# Mutating a minibinder against archaeal Rpo11

The target was the archaeal DNA-directed RNA polymerase subunit Rpo11.

Target sequence: MAQLSLQYYFCIITTFIKDLFSKNNMLIEFLKDEKEEAKMKFPNENAIFANALKDELWSTKGVEIVTLDKRHPLVGNPELVVHGKEPRKLIKTAAQNLKKNVEEFEKAILKEI

Starting binder: QNYRQVRFEELSPENQQLIMDVIRYHMGDRDGPLDIYMALLDGIRARVLVERRDGRYYLIVYVN

Predicted complex (target, then binder):
Amino acid sequence: MAQLSLQYYFCIITTFIKDLFSKNNMLIEFLKDEKEEAKMKFPNENAIFANALKDELWSTKGVEIVTLDKRHPLVGNPELVVHGKEPRKLIKTAAQNLKKNVEEFEKAILKEI
Amino acid sequence: QNYRQVRFEELSPENQQLIMDVIRYHMGDRDGPLDIYMALLDGIRARVLVERRDGRYYLIVYVN
């Protein structure tokens, strides 16, 4: 169960990154996609990922503001806002760093077992 | 990065206004929660936890 949950979380991250780099975003809904502001809507099942991405964005150079609005607690689709130059680039950097952090955590756990 | 809680009224008037401008821009008149990371004037970094209820704001402010 715990190992399946980590694998599921990693799958969410990798799927998000793949969609973010695609020409046509099939999974990511951008409510705003502007030069210095981006707003993304996440499925509710990805709320944990959205929150983790928010925290990682705040550690990303060039990010000026990041906000998370979780909306409805049961069926709401969280909305994440990023302010900074080229927000898609900032989001890509943060998502890749988060993926790297999860990979390092997984390796550390396997080393202890 | 160690954040410490401060009272909103301890912030400069300029930073208080900046926080409220950000809140208003992202919430409008909607009630409910908002979680904000932002830079304040003077290079201070902040996290602001917002709850708007019945037109009133309840803020928890952390600064770095």

All structures and binding outcomes here came from computed predictions, and none was measured.

## R to M at position 45

This variant's predicted binding was weaker than that of the current lead, the starting design. On the binder's second strand, R45 had rested against target W58 and hydrogen-bonded to its backbone. Methionine is long but lacks a strongly polar tip, which may have mattered, although the variant could not be placed reliably enough to tell.

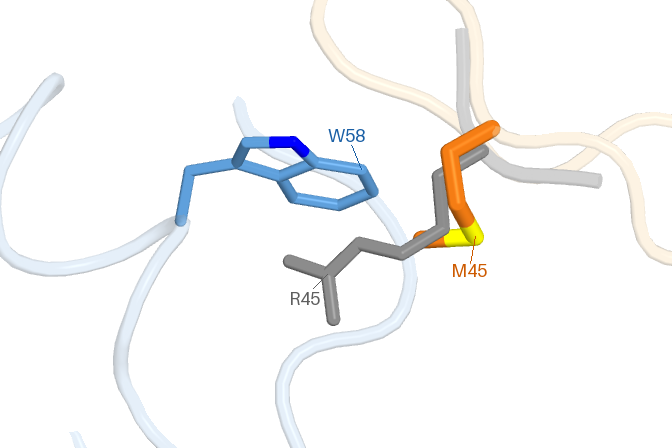
R to M at position 45 beside target W58, with the old side chain gray, the new one orange and the target blue. The close-ups each come from a single predicted structure, whose polar contacts are dashed; the discussion ignores those that don't recur across predictions.

## Y to R at position 25

In the prediction, this variant looked like neither a better nor a worse binder than the current lead. Y25, in the binder's first helix, had hydrogen-bonded to target K32 and E37 and leaned on E37. Arginine formed a salt bridge with E37 but brought positive charge close to K32, so attraction and repulsion may have cancelled. Tyrosine stayed.

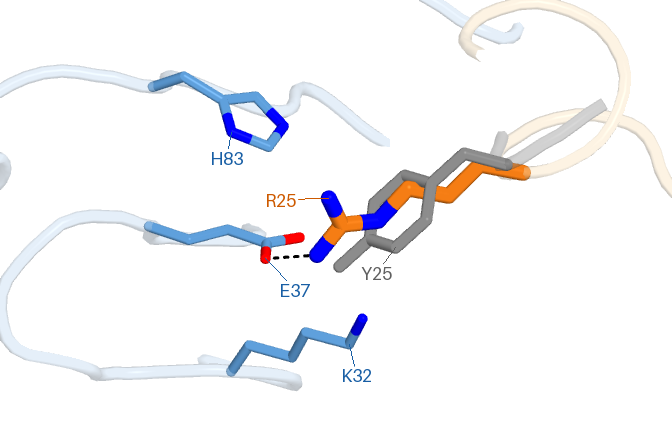
Y to R at position 25, with target K32, E37 and H83.

## M to F at position 38

Per the model, this mutation probably lowered affinity by a large margin. M38, on the binder's first strand, had nestled against target I65. Phenylalanine is also hydrophobic, but its rigid ring may not have fitted where a flexible chain did. No dependable complex emerged to confirm this.

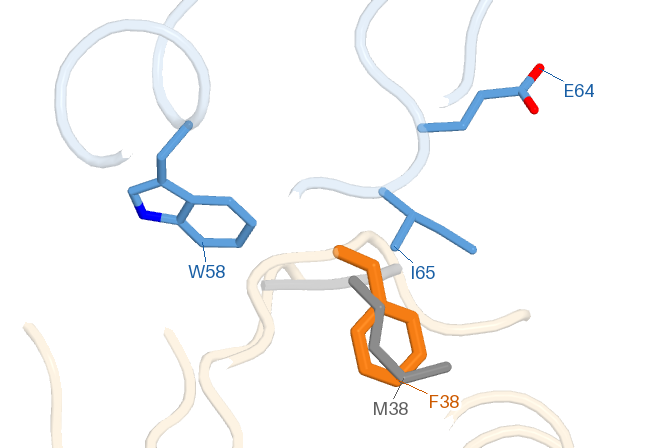
M to F at position 38, with target W58, E64 and I65.

## R to Y at position 45

This variant's computed binding was on par with the current lead's. Tyrosine gave up arginine's hydrogen bond to the backbone of target W58 but still lay against that residue, as suits an aromatic ring. The hydrogen bond therefore seemed dispensable, and its loss alone could not explain the methionine result. The lead kept arginine.

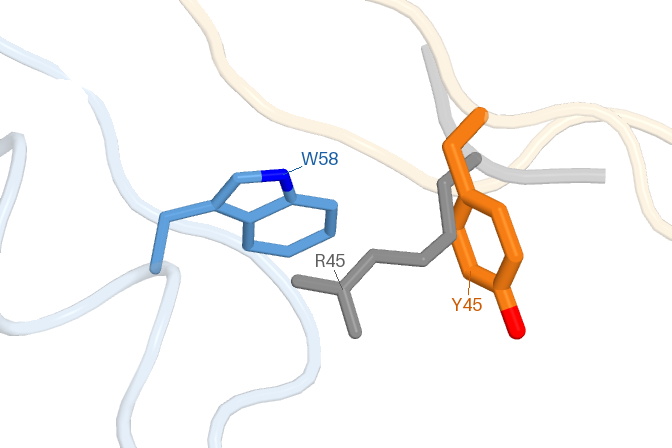
R to Y at position 45, with target W58.

## Y to H at position 25

The histidine variant looked like a far worse binder than the current lead in the prediction, and its position on the target was uncertain. Histidine can form hydrogen bonds, but it is shorter than tyrosine or arginine. It may have fallen short of target E37, which both longer residues reached.

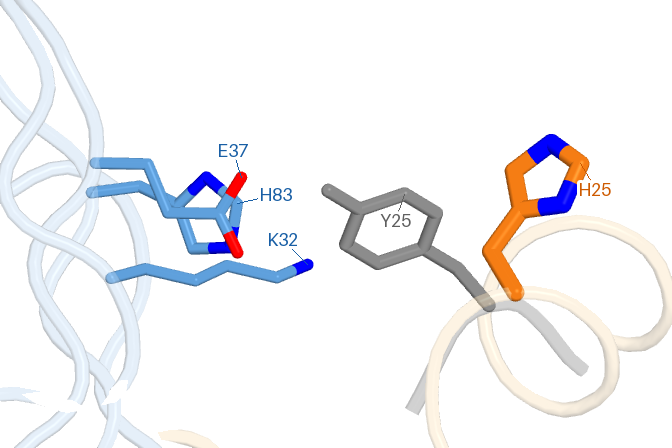
Y to H at position 25, laid onto the earlier design's pose, with target K32, E37 and H83.

## D to N at position 35

The model indicated that this mutation probably lowered affinity. Binder D35 had paired its first-strand backbone with target L68, while its side chain touched target K54 and formed a salt bridge with it. Asparagine keeps the shape but removes the charge. Losing the salt bridge was thus a plausible cause, though the variant's binding geometry was unresolved.

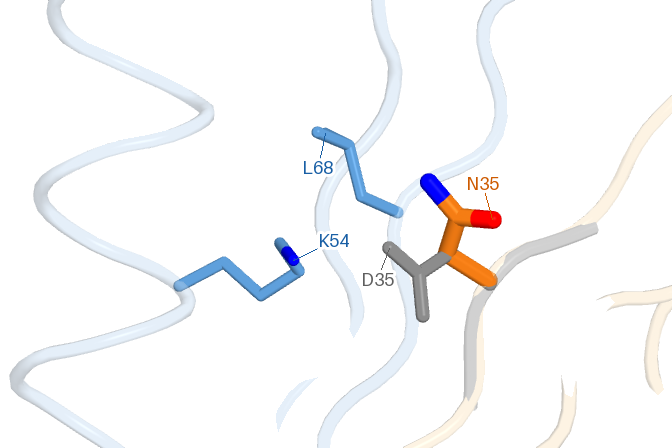
D to N at position 35, with target K54 and L68.

## H to L at position 26

Predicted binding for this variant was much weaker than for the current lead. From the binder's first helix, H26 had sat against target T67 and V81 and hydrogen-bonded to target H83. Leucine could offer a nonpolar surface, but neither a flat ring nor that bond. With no trustworthy placement for the variant, the roles of shape and polarity could not be separated.

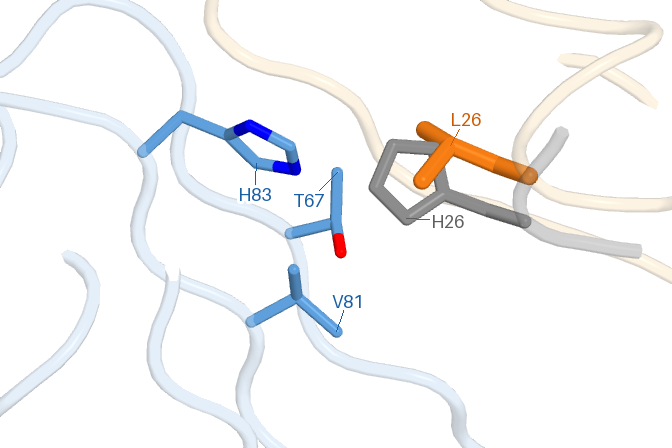
H to L at position 26, with target T67, V81 and H83.

## R to D at position 30

As modelled, this variant looked like a worse binder than the current lead. R30, in a binder loop, had formed a salt bridge with target D69 while lying near the positive target R71. Reversing the charge might suit R71, but it would turn attraction to D69 into repulsion. The outcome suggested that D69 mattered more, although the new contacts could not be established.

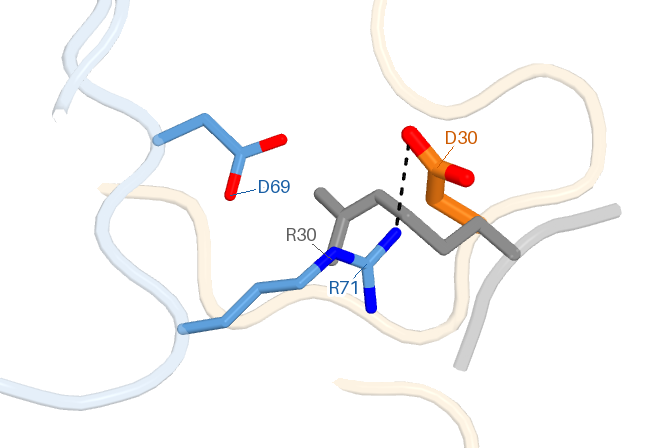
R to D at position 30, with target D69 and R71.

## I to V at position 23

Per the model, this mutation probably did not alter affinity. Neither isoleucine nor valine made lasting contact with the target from this spot in the binder's first helix. Trimming one carbon there appeared to be tolerated, and the lead retained isoleucine.

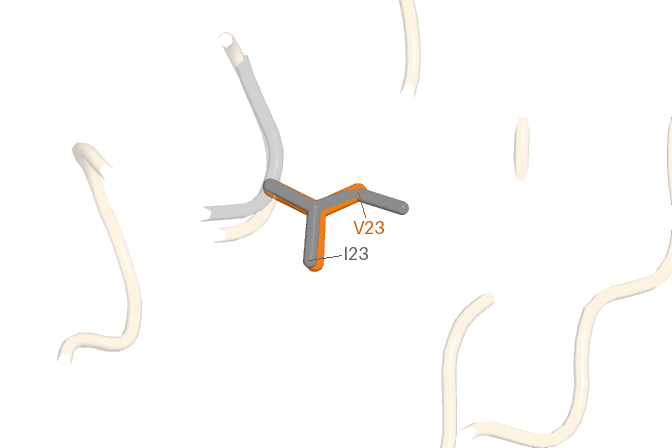
I to V at position 23, with no target residue near enough to draw.

## E to S at position 9

This variant's predicted binding was stronger than that of the current lead. Position 9 lay in a binder loop, where neither residue consistently touched the target, so the contacts did not explain the gain. A smaller, uncharged residue might have affected the loop's shape or the binder's overall charge. The variant became the current lead, and S9 was carried forward.

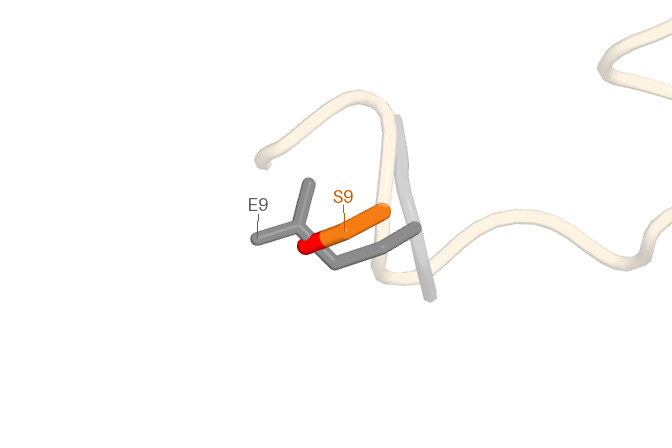
E to S at position 9, with no target residue near enough to draw.

## R to E at position 45

The glutamate variant looked no better and no worse a binder than the current lead in the model. Like tyrosine, it lost the hydrogen bond to the backbone of target W58 while still resting against that residue. Since positive, neutral and negative side chains had all served, charge did not appear decisive here. Arginine remained.

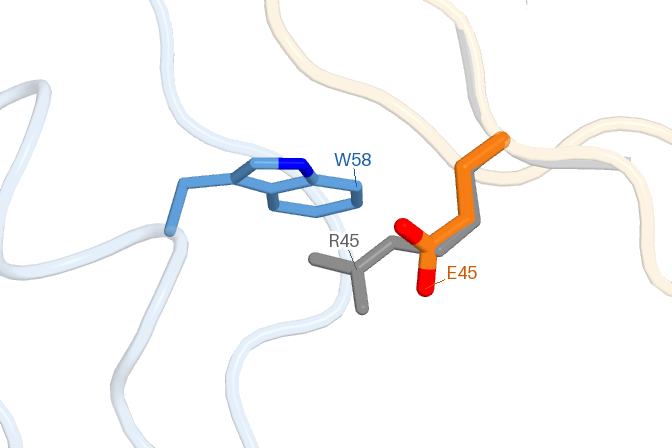
R to E at position 45, with target W58.

## Y to L at position 3

According to the model, this mutation probably cut affinity sharply. Y3, in a loop near the binder's N-terminus, had hydrogen-bonded to target W58, whereas the shorter, nonpolar leucine made no persistent target contact. Binder Y37 also gained close contact with target V66 and lost it with target D55. Tyrosine's reach and hydroxyl may have helped seat the binder around W58.

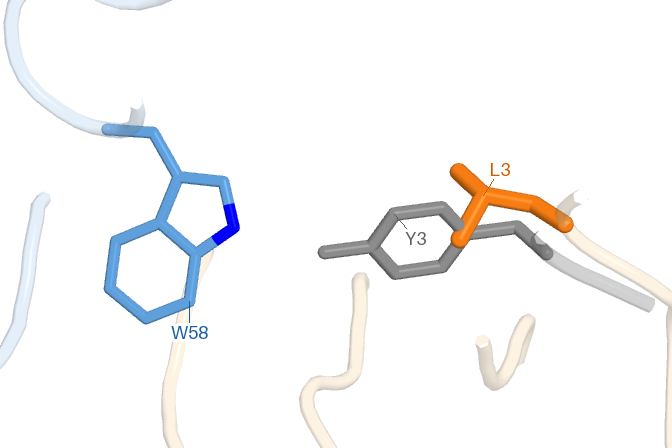
Y to L at position 3, with target W58.

## R to V at position 45

Computed binding for this variant was far weaker than for the current lead. Valine still touched target W58 and lacked only the hydrogen bond that tyrosine and glutamate had also lost, so the contacts did not account for the drop. One reading fitted the whole series: arginine, tyrosine and glutamate extend outward to a polar tip, methionine offers length alone, and valine offers neither.

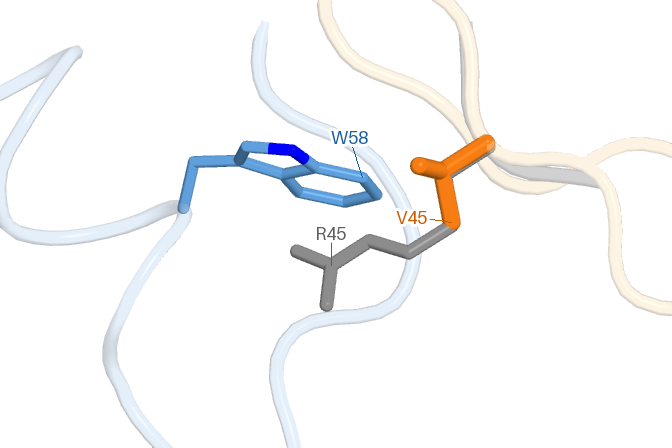
R to V at position 45, with target W58.

## Y to W at position 25

The tryptophan variant looked like a worse binder than the current lead in the prediction. Tyrosine's hydrogen bonds to target K32 and E37 disappeared, and the bulkier ring found no stable contact of its own, although binder R30 settled against target R71. Alongside arginine and histidine, this suggested that the position needed a polar group able to reach E37, and that a ring was not enough.

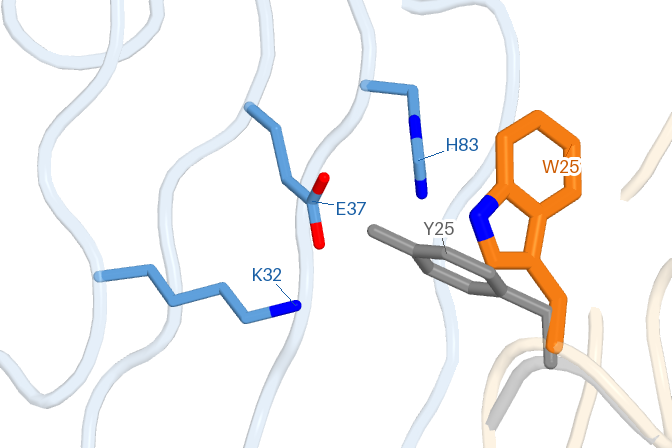
Y to W at position 25, with target K32, E37 and H83.

## P to Y at position 33

Per the model, this mutation probably boosted affinity. On the binder's first strand, P33 had only grazed target D69, K70 and R71. Tyrosine formed a backbone-to-backbone hydrogen bond with K70 and lay against K70 and P73 in that target loop. Elsewhere, binder Y37 drew closer to target V66, while binder V22 eased away from target I65.

Proline has no backbone NH and constrains a strand's shape, so replacing it may have extended the pairing between the chains while the ring added contact surface. This variant, carrying S9 and Y33, became the current lead.

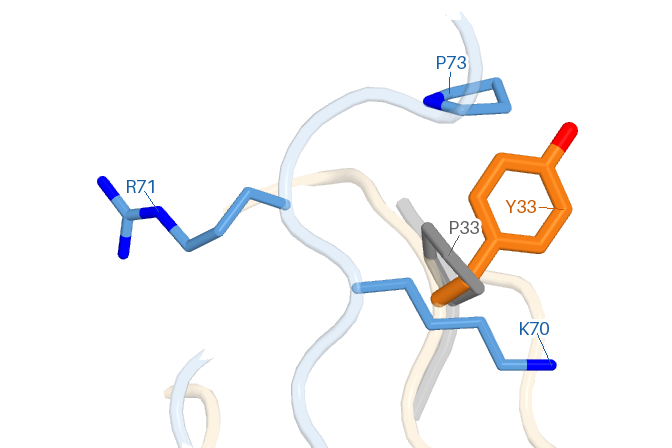
P to Y at position 33, with target K70, R71 and P73.

## V to T at position 22

This variant's predicted binding was weaker than the current lead's. V22, in the binder's first helix, had just brushed target I65. Threonine made no regular target contact, while binder M38 moved back against I65. Swapping a methyl for a hydroxyl may have been unfavorable near this nonpolar residue, but such small contact changes gave only a weak explanation.

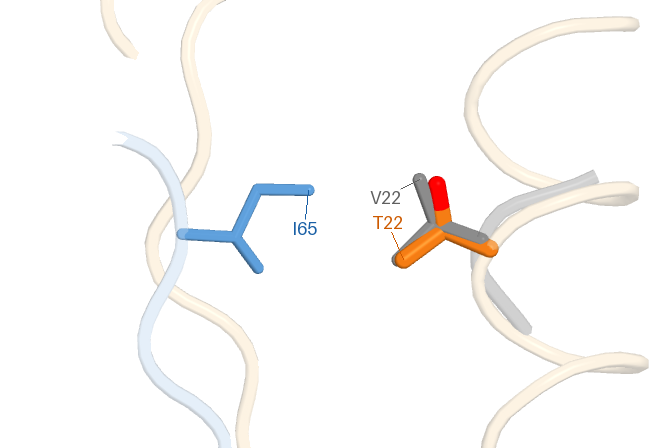
V to T at position 22, with target I65.

## A to D at position 39

In the model, this variant looked like a worse binder than the current lead. Both residues only skimmed target W58 and E64 from the binder's first strand, so the contacts left the result unexplained. Aspartate's negative charge near E64, or its poor suitability for strands, might have contributed.

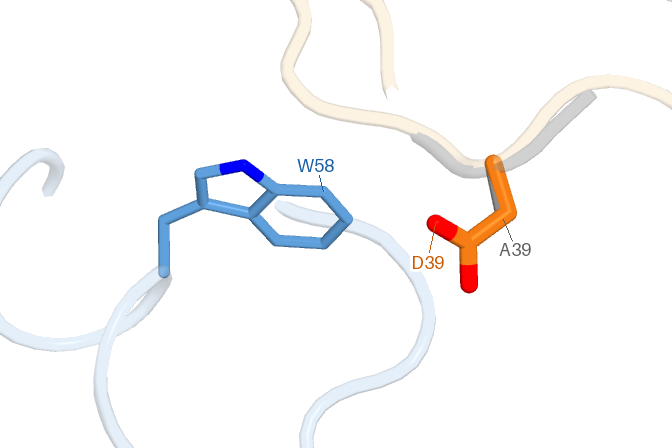
A to D at position 39, with target W58.

## L to M at position 34

The model indicated that this mutation probably reduced affinity. L34, on the binder's first strand, had rested against target D69. Methionine kept that contact and also reached target T67, so touching more of the target did not improve the prediction. Its greater flexibility may have carried a cost, but the contacts showed no clear cause.

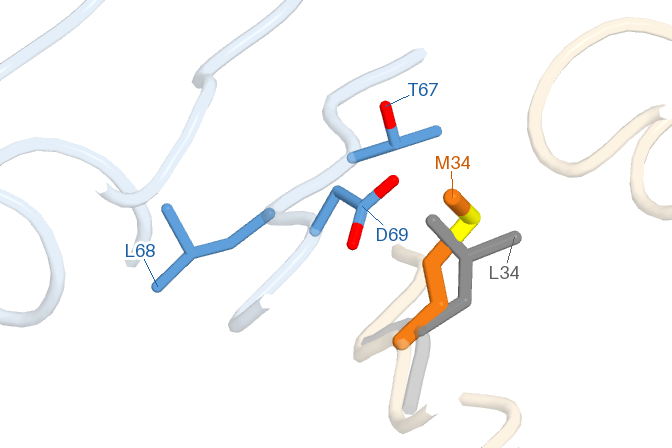
L to M at position 34, with target T67, L68 and D69.

## The final design

The best design combined E to S at position 9 with P to Y at position 33. It was predicted to bind far better than the starting design, with a confidently modelled interface.

Final binder: QNYRQVRFSELSPENQQLIMDVIRYHMGDRDGYLDIYMALLDGIRARVLVERRDGRYYLIVYVN

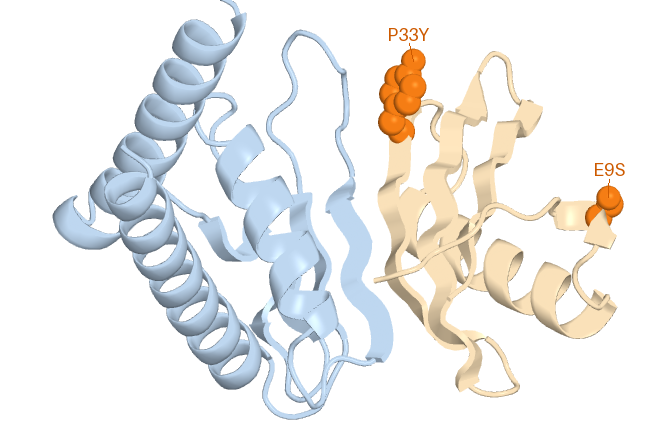
The whole final complex, with the target pale blue, the binder pale orange and the side chains that differ from the start as orange spheres.

## What the predictions favored for Rpo11

The predictions favored a binder strand running alongside the target, with the backbones of binder Y37, D35 and Y33 hydrogen-bonded to target V66, L68 and K70, respectively. Along it, they preferred tyrosine to proline at position 33 and a negative charge at 35, facing target K54. Binder Y37 also lay against target K54, D55 and W58, and binder I36 against target T67, but neither was varied.

Around target W58, the model favored the hydrogen-bonding tyrosine at binder position 3 and an extended, polar-tipped side chain at 45, whatever its charge. In the binder's helix, it favored tyrosine or arginine at 25 to reach target E37, and histidine at 26 to meet target T67, V81 and H83. Arginine at binder position 30 suited target D69, and serine at 9 helped for reasons the contacts did not reveal.

The largest predicted losses, and so the clearest choices to avoid, were leucine at binder position 3 or 26, histidine at 25, phenylalanine at 38 and valine at 45. The model also disfavored threonine at 22, tryptophan at 25, aspartate at 30 or 39, asparagine at 35, and methionine at 34 or 45.